Q: The target is a DinB family protein from Brevibacillus: MSTAILNSGKSIRKILVHQLQSLPEEYFNVQPVPFNNTVNWNVGHIIVSLNTFLSLCGIDTIDLPEGYPGLYKMGTKPADWTDAPPSKEELLQYLTSQLNHLSEVAPEALEGALNSPITMGPLQFEQKAELCNFAFVHEAMHASTIASLLKVIKHQESATK

The starting minibinder is: SDPDELTPEEVAYALDLMIAIALKPGGGEKKKRLLFELFNALANGSRAAFEAVKDRAEAFLAQ

Predicted starting complex, target first:
């Protein structure tokens, strides 16, 4: 169970990294109508959220720049940013560092109950494996948002050329 | 596209609000109601249901 969860999480991250490596940096900070965020925000949010989920599971995390939660945690948005966000290159470095870190997580680290169970309306998370698996589902949802952003950005780019 | 249907971006945001609210200490019955309302909006894919709860959910996180 735990090995399969970790492999799935690494697979989703590998796909995302590969997709983003080929993406021109200029697309990272475009916010098309009707979106409330950008590729940059979704990538940073994936990074910050995985650290949050792993920490809740009692799993060590990589160090992130101190300002990342203020830019990327749940409830933030690019419209509130006051300075230039991190670059594509910086974000890819942290995505890749987290991928390498997941390879160092022993499957046994996902065994057992959460220290603090999480209740979200009718949803209940009691086991570390459940929450860790949910972290990868959450990443996939934001990766799908990135795909939707890119479809609109590229369509609008074609219409203006 | 259906003007009431949540977009994938809105679904992800609604889920993020639920996670953030669930992790915030305290809140009692207000927290429970917000989480069930957000879940209902997400499960039904309803923009109208989400908009009815969104501002209250955001205000709860800001306290």

Where do they meet?

A: The binder's first two helices lie against target helices bearing His45, Phe134, His138, Met141 and His142, the loop around target Met74, and the target stretch from Ile118 to Leu123. Every structure and binding effect here is a model's prediction, untested by assay.

Q: Binder Ala20 rests on target Met74. Does Ala20Gly help or harm predicted binding?

A: Neither, really. Glycine only grazes Met74, so the lost methyl seems to matter little here. The start remains the incumbent.

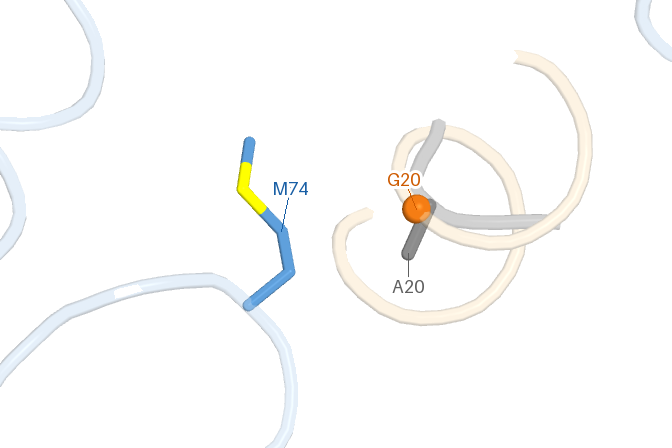
Ala20Gly beside target Met74, with old side chains gray, new ones orange and target residues blue. Only one of the repeated predictions is pictured each time, with dashes for its possible hydrogen bonds; a bond that most other predictions lack is treated as absent in the text.

Q: Binder Ala12 just brushes target Met141, His142 and Thr145. With Ala12Val, would binding suffer?

A: No, predicted binding improves, and this mutant becomes the incumbent. Valine settles against Met141 and His142, probably filling space that alanine leaves open.

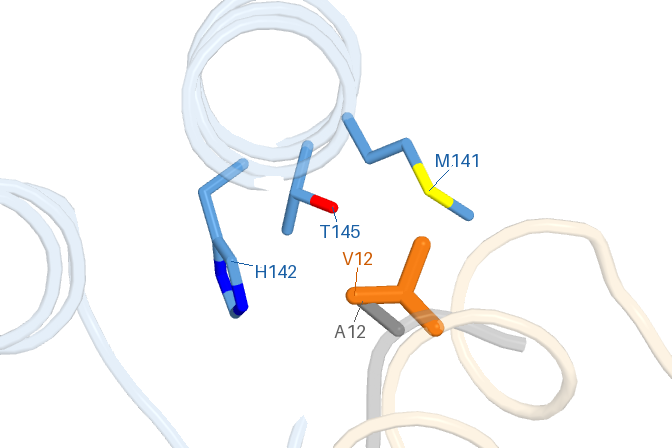
Ala12Val with target Met141, His142 and Thr145.

Q: Binder Leu15 contacts target Phe134 and Met141, Met18 meets target Met120, and Phe39 meets target Pro122 and Leu123. Tighter or looser after Leu15Lys+Met18Phe+Phe39Lys?

A: Far looser, by prediction, with no reliable placement for the binder. Putting two charges against greasy surfaces is a plausible cause, though no edit can be singled out.

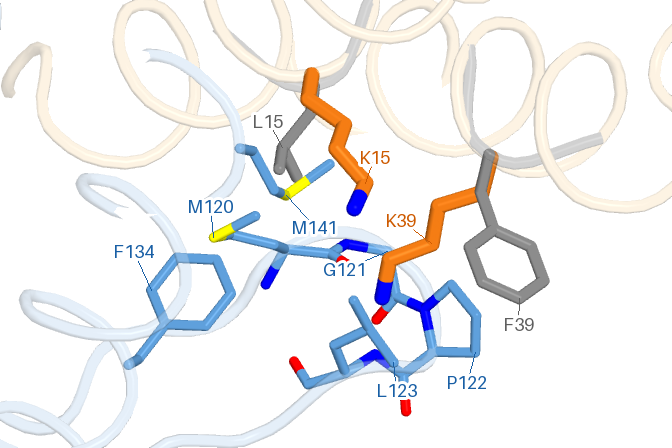
Leu15Lys and Phe39Lys, laid onto the incumbent's pose, near target Pro122, Leu123, Phe134 and Met141.

Q: Binder Phe36 lies on target Gly121 and Pro122. Would Phe36Tyr lose grip?

A: No, its modelled grip stays about the same. Tyrosine keeps both contacts, and its hydroxyl apparently adds little.

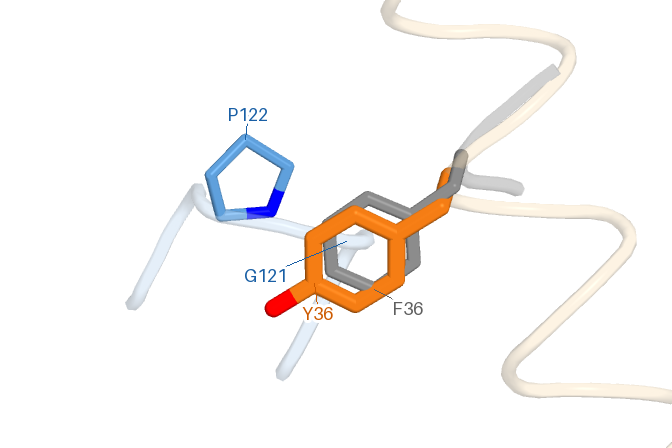
Phe36Tyr with target Gly121 and Pro122.

Q: Binder Val12 touches target Met141 and His142, Ala20 touches target Met74, and Phe36 covers target Gly121 and Pro122. Does Val12Leu+Ala20Ile+Phe36Leu make the binder less sticky?

A: Yes, far less sticky in the prediction, and no dependable pose emerges. Larger side chains at 12 and 20 may crowd the first helix off the target, but the edits' effects cannot be separated.

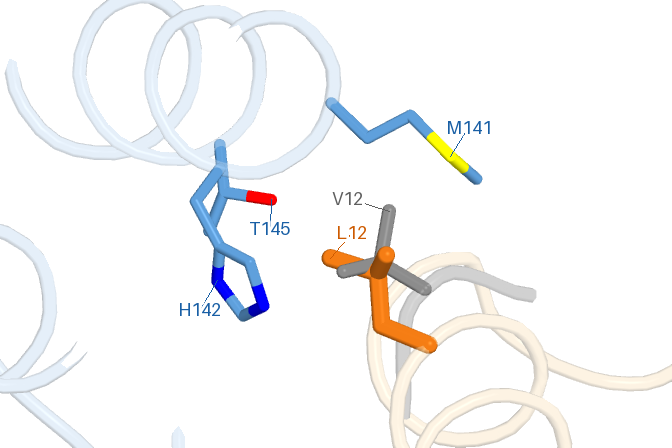
Val12Leu with target Met141, His142 and Thr145.

Q: Binder Leu35 leans on target Met120. Would Leu35Phe be a step backward?

A: No, predicted binding more or less stands still. The ring also reaches target Pro122 and Leu123, but the pose shifts. Among other changes, binder Val12 leaves target His142 and binder Leu15 leaves target Phe134, so gains and losses may cancel.

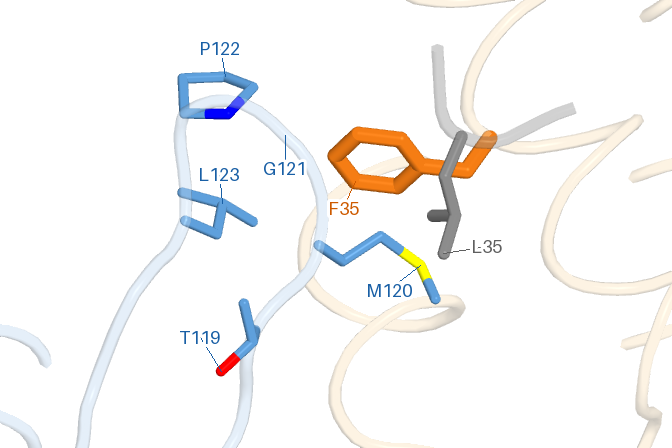
Leu35Phe with target Met120, Pro122 and Leu123.

Q: Binder Leu17 touches target Met74 in the incumbent. Tell me plainly whether Leu17Phe helps or harms.

A: Neither, the model says. Phenylalanine makes no lasting target contact, suggesting that leucine's is dispensable.

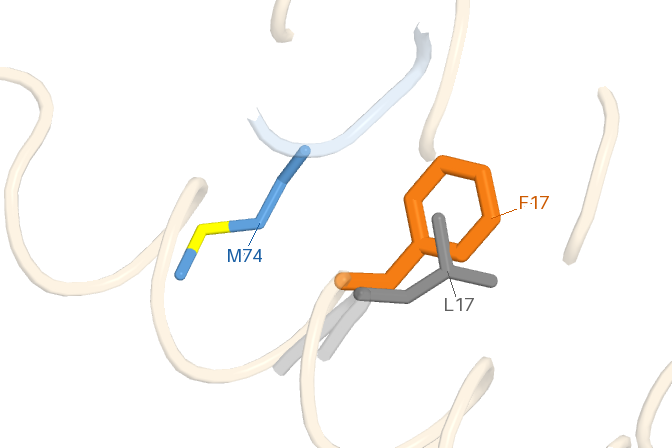
Leu17Phe beside target Met74.

Q: Binder Tyr13 also meets target Met74. If Tyr13Ile were made, would binding suffer?

A: No, it is expected to hold steady. Isoleucine rests on target Trp41 instead, perhaps an even trade of hydrophobic contacts.

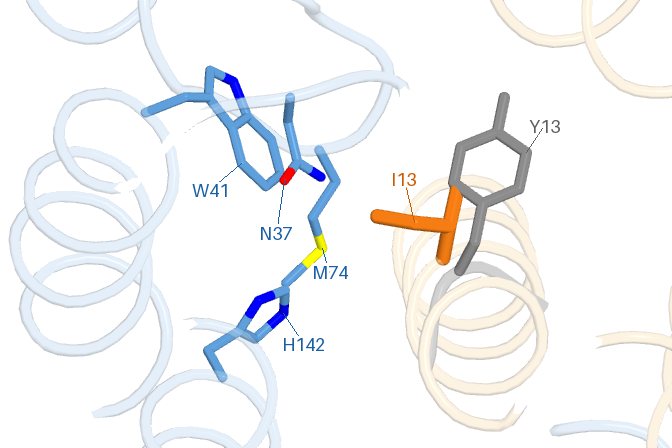
Tyr13Ile with target Trp41 and Met74.

Q: Binder Phe36 sits on target Gly121 and Pro122, while Leu42 and Ala49 have no stable target partners. Tighter or looser after Phe36Asp+Leu42Phe+Ala49Glu?

A: Neither, really, in the prediction. Asp36 only skims Gly121, Phe42 reaches target Met141, and Glu49 stays clear. The new ring might offset the lost one, or neither may matter much.

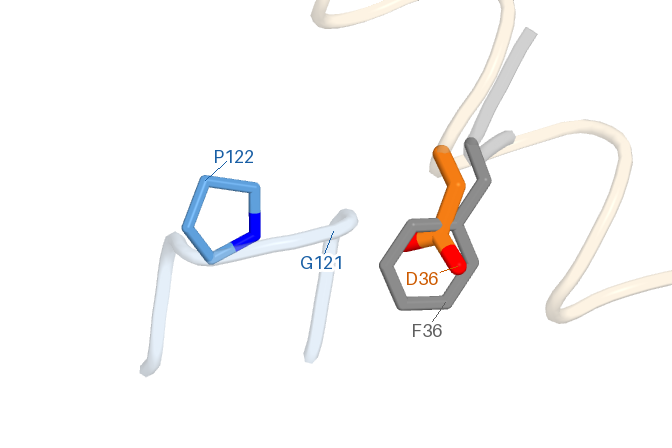
Phe36Asp with target Gly121 and Pro122.

Q: Binder Glu9 lies against target Phe35 and hydrogen-bonds to target Ser148. Val12 meets target Met141 and His142, and Phe36 target Gly121 and Pro122. Would Glu9Asp+Val12Ile+Phe36Glu lose grip?

A: Yes, its computed grip loosens. Ile12 keeps valine's partners, but the shorter Asp9 loses the hydrogen bond and most of its packing, and Glu36 hardly reaches Gly121. Either loss could contribute, as could isoleucine's bulk.

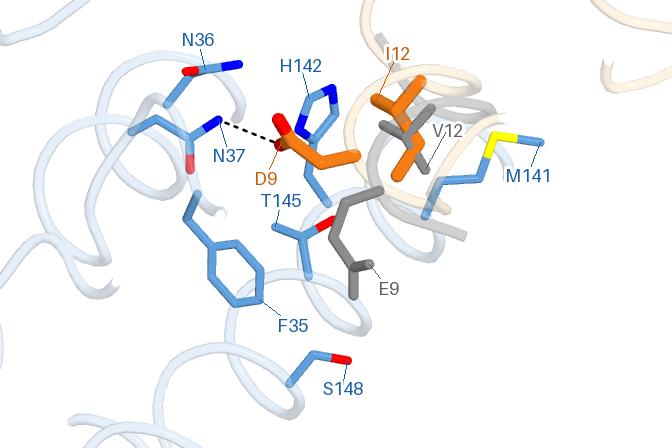
Val12Ile and Glu9Asp with target Phe35, Met141, His142 and Ser148.

Q: Binder Ala20 still rests on target Met74. With Val12 now present, does Ala20Gly make the binder less sticky?

A: No, it is predicted to become stickier, and this mutant is the new incumbent. Glycine again just grazes Met74, so the contacts don't explain the gain. The same edit is neutral with Ala12, suggesting that its value depends on the background.

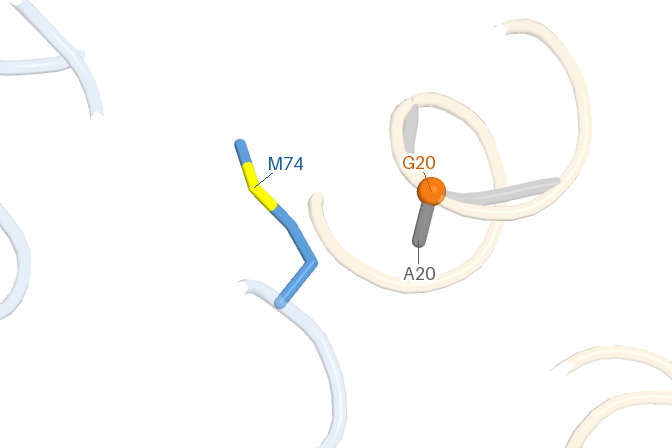
Ala20Gly beside target Met74.

Q: Binder Pro25, in a loop, has no steady partner. Leu35 meets target Met120, and Phe36 target Gly121 and Pro122. Would Pro25Lys+Leu35Phe+Phe36Tyr be a step backward?

A: No, a predicted step forward, and all three edits join the incumbent. Lys25 brushes target Ser116, binder Phe35 spans target Met120, Pro122 and Leu123, and Tyr36 hydrogen-bonds to the backbone of target Gly121. The pose shifts, bringing binder Tyr13 onto target Asn36 and binder Asp16 onto target Met141, while binder Glu9 loses its hydrogen bond. Both aromatic edits are neutral singly on an earlier background, and Lys25 never appears alone, so credit belongs to the set.

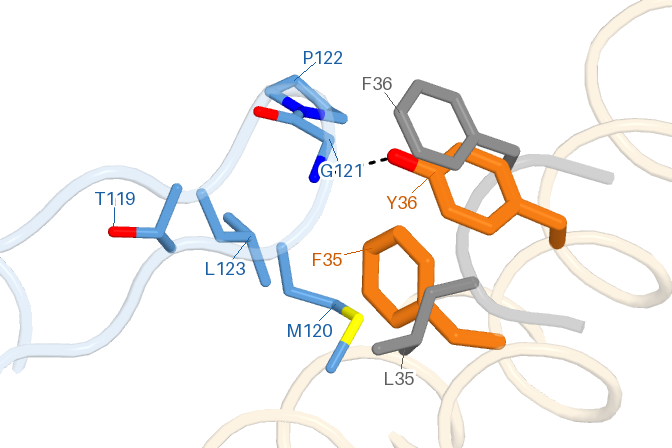
Leu35Phe and Phe36Tyr with target Met120, Gly121, Pro122 and Leu123.

Q: Binder Tyr13 now lies on target Asn36. Does Tyr13Asn help or harm?

A: Neither, by prediction. Asparagine scarcely touches Asn36, while binder Glu58 picks up target Gly75. As with isoleucine, the ring seems optional.

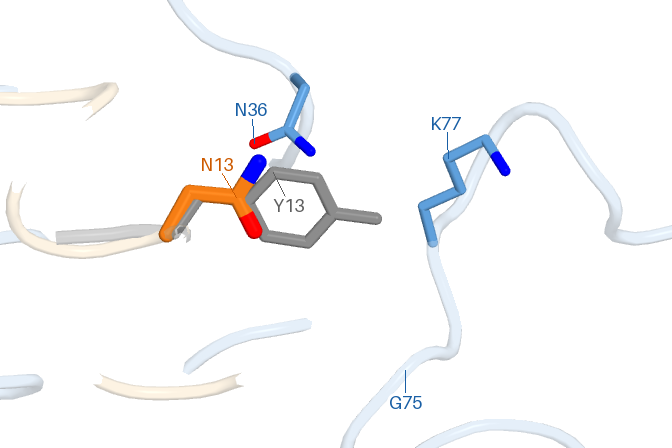
Tyr13Asn with target Asn36, Gly75 and Lys77.

Q: Binder Ile19 nestles against target Met74 and Phe134. Would binding suffer with Ile19Tyr?

A: Yes, predicted binding suffers badly. Tyrosine keeps both partners and adds target Leu123, yet binder Tyr13 and Asp16 lose their packing on target Asn36 and Met141, respectively. A bulky, polar-tipped ring probably fits this hydrophobic spot poorly.

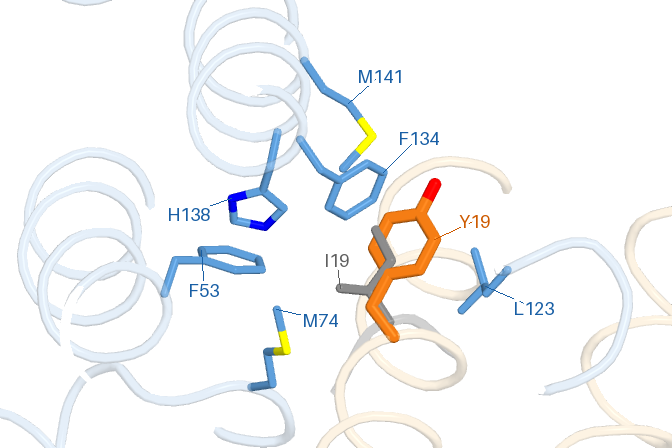
Ile19Tyr with target Met74, Leu123 and Phe134.

Q: Binder Asp16 hydrogen-bonds to target His45, His138 and His142, and presses against His45 and Met141. Tighter or looser after Asp16Tyr?

A: Far looser, the model predicts, with no trustworthy pose. A compact carboxylate can accept hydrogen bonds from several histidines at once, whereas tyrosine likely both breaks that network and overfills the space.

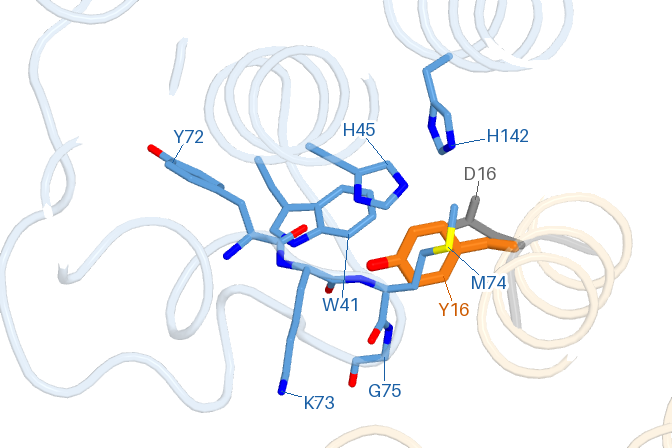
Asp16Tyr, laid onto the incumbent's pose, near target Trp41, His45 and His142.

Q: Back to binder Ile19, against target Met74 and Phe134. Would Ile19Val lose grip?

A: Yes, its modelled grip loosens, though less than with tyrosine. Valine keeps both partners and adds target Phe53, but the same Tyr13 and Asp16 packing disappears. With larger and smaller residues both faring worse, isoleucine's shape may be what seats the helix.

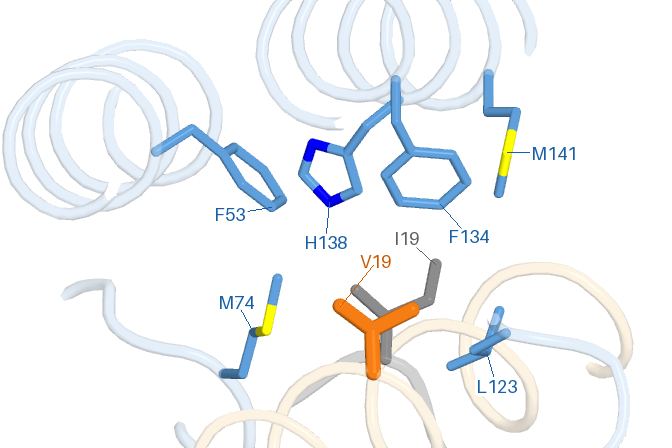
Ile19Val with target Phe53, Met74 and Phe134.

Q: Which design comes out best?

A: The one carrying Ala12Val+Ala20Gly+Pro25Lys+Leu35Phe+Phe36Tyr, with a confidently modelled interface and far better predicted binding than the start: SDPDELTPEEVVYALDLMIGIALKKGGGEKKKRLFYELFNALANGSRAAFEAVKDRAEAFLAQ

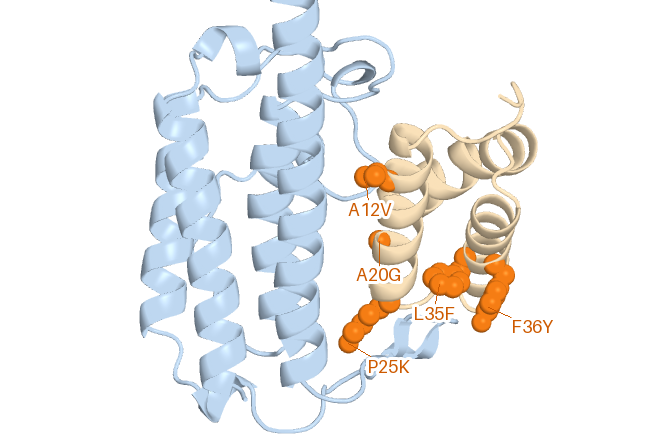
The final complex, with the target pale blue, the binder pale orange and side chains that differ from the start as orange spheres.

Q: What does this target want from a binder?

A: The predictions favor aspartate at binder position 16 for the target's histidine cluster, isoleucine at 19 against target Met74 and Phe134, and valine at 12 beside target Met141, with glycine at 20 once that valine is present. They also favor binder Phe35 and Tyr36 along target Met120 to Leu123, as a set with Lys25. Binder positions 13 and 17 tolerate the substitutions tried.

They argue against tyrosine at 16 or 19 and valine at 19. Less certainly, since the evidence comes from combined edits, they favor keeping binder Glu9 and the hydrophobic Leu15 and Phe39, and avoiding extra bulk at 12 and 20.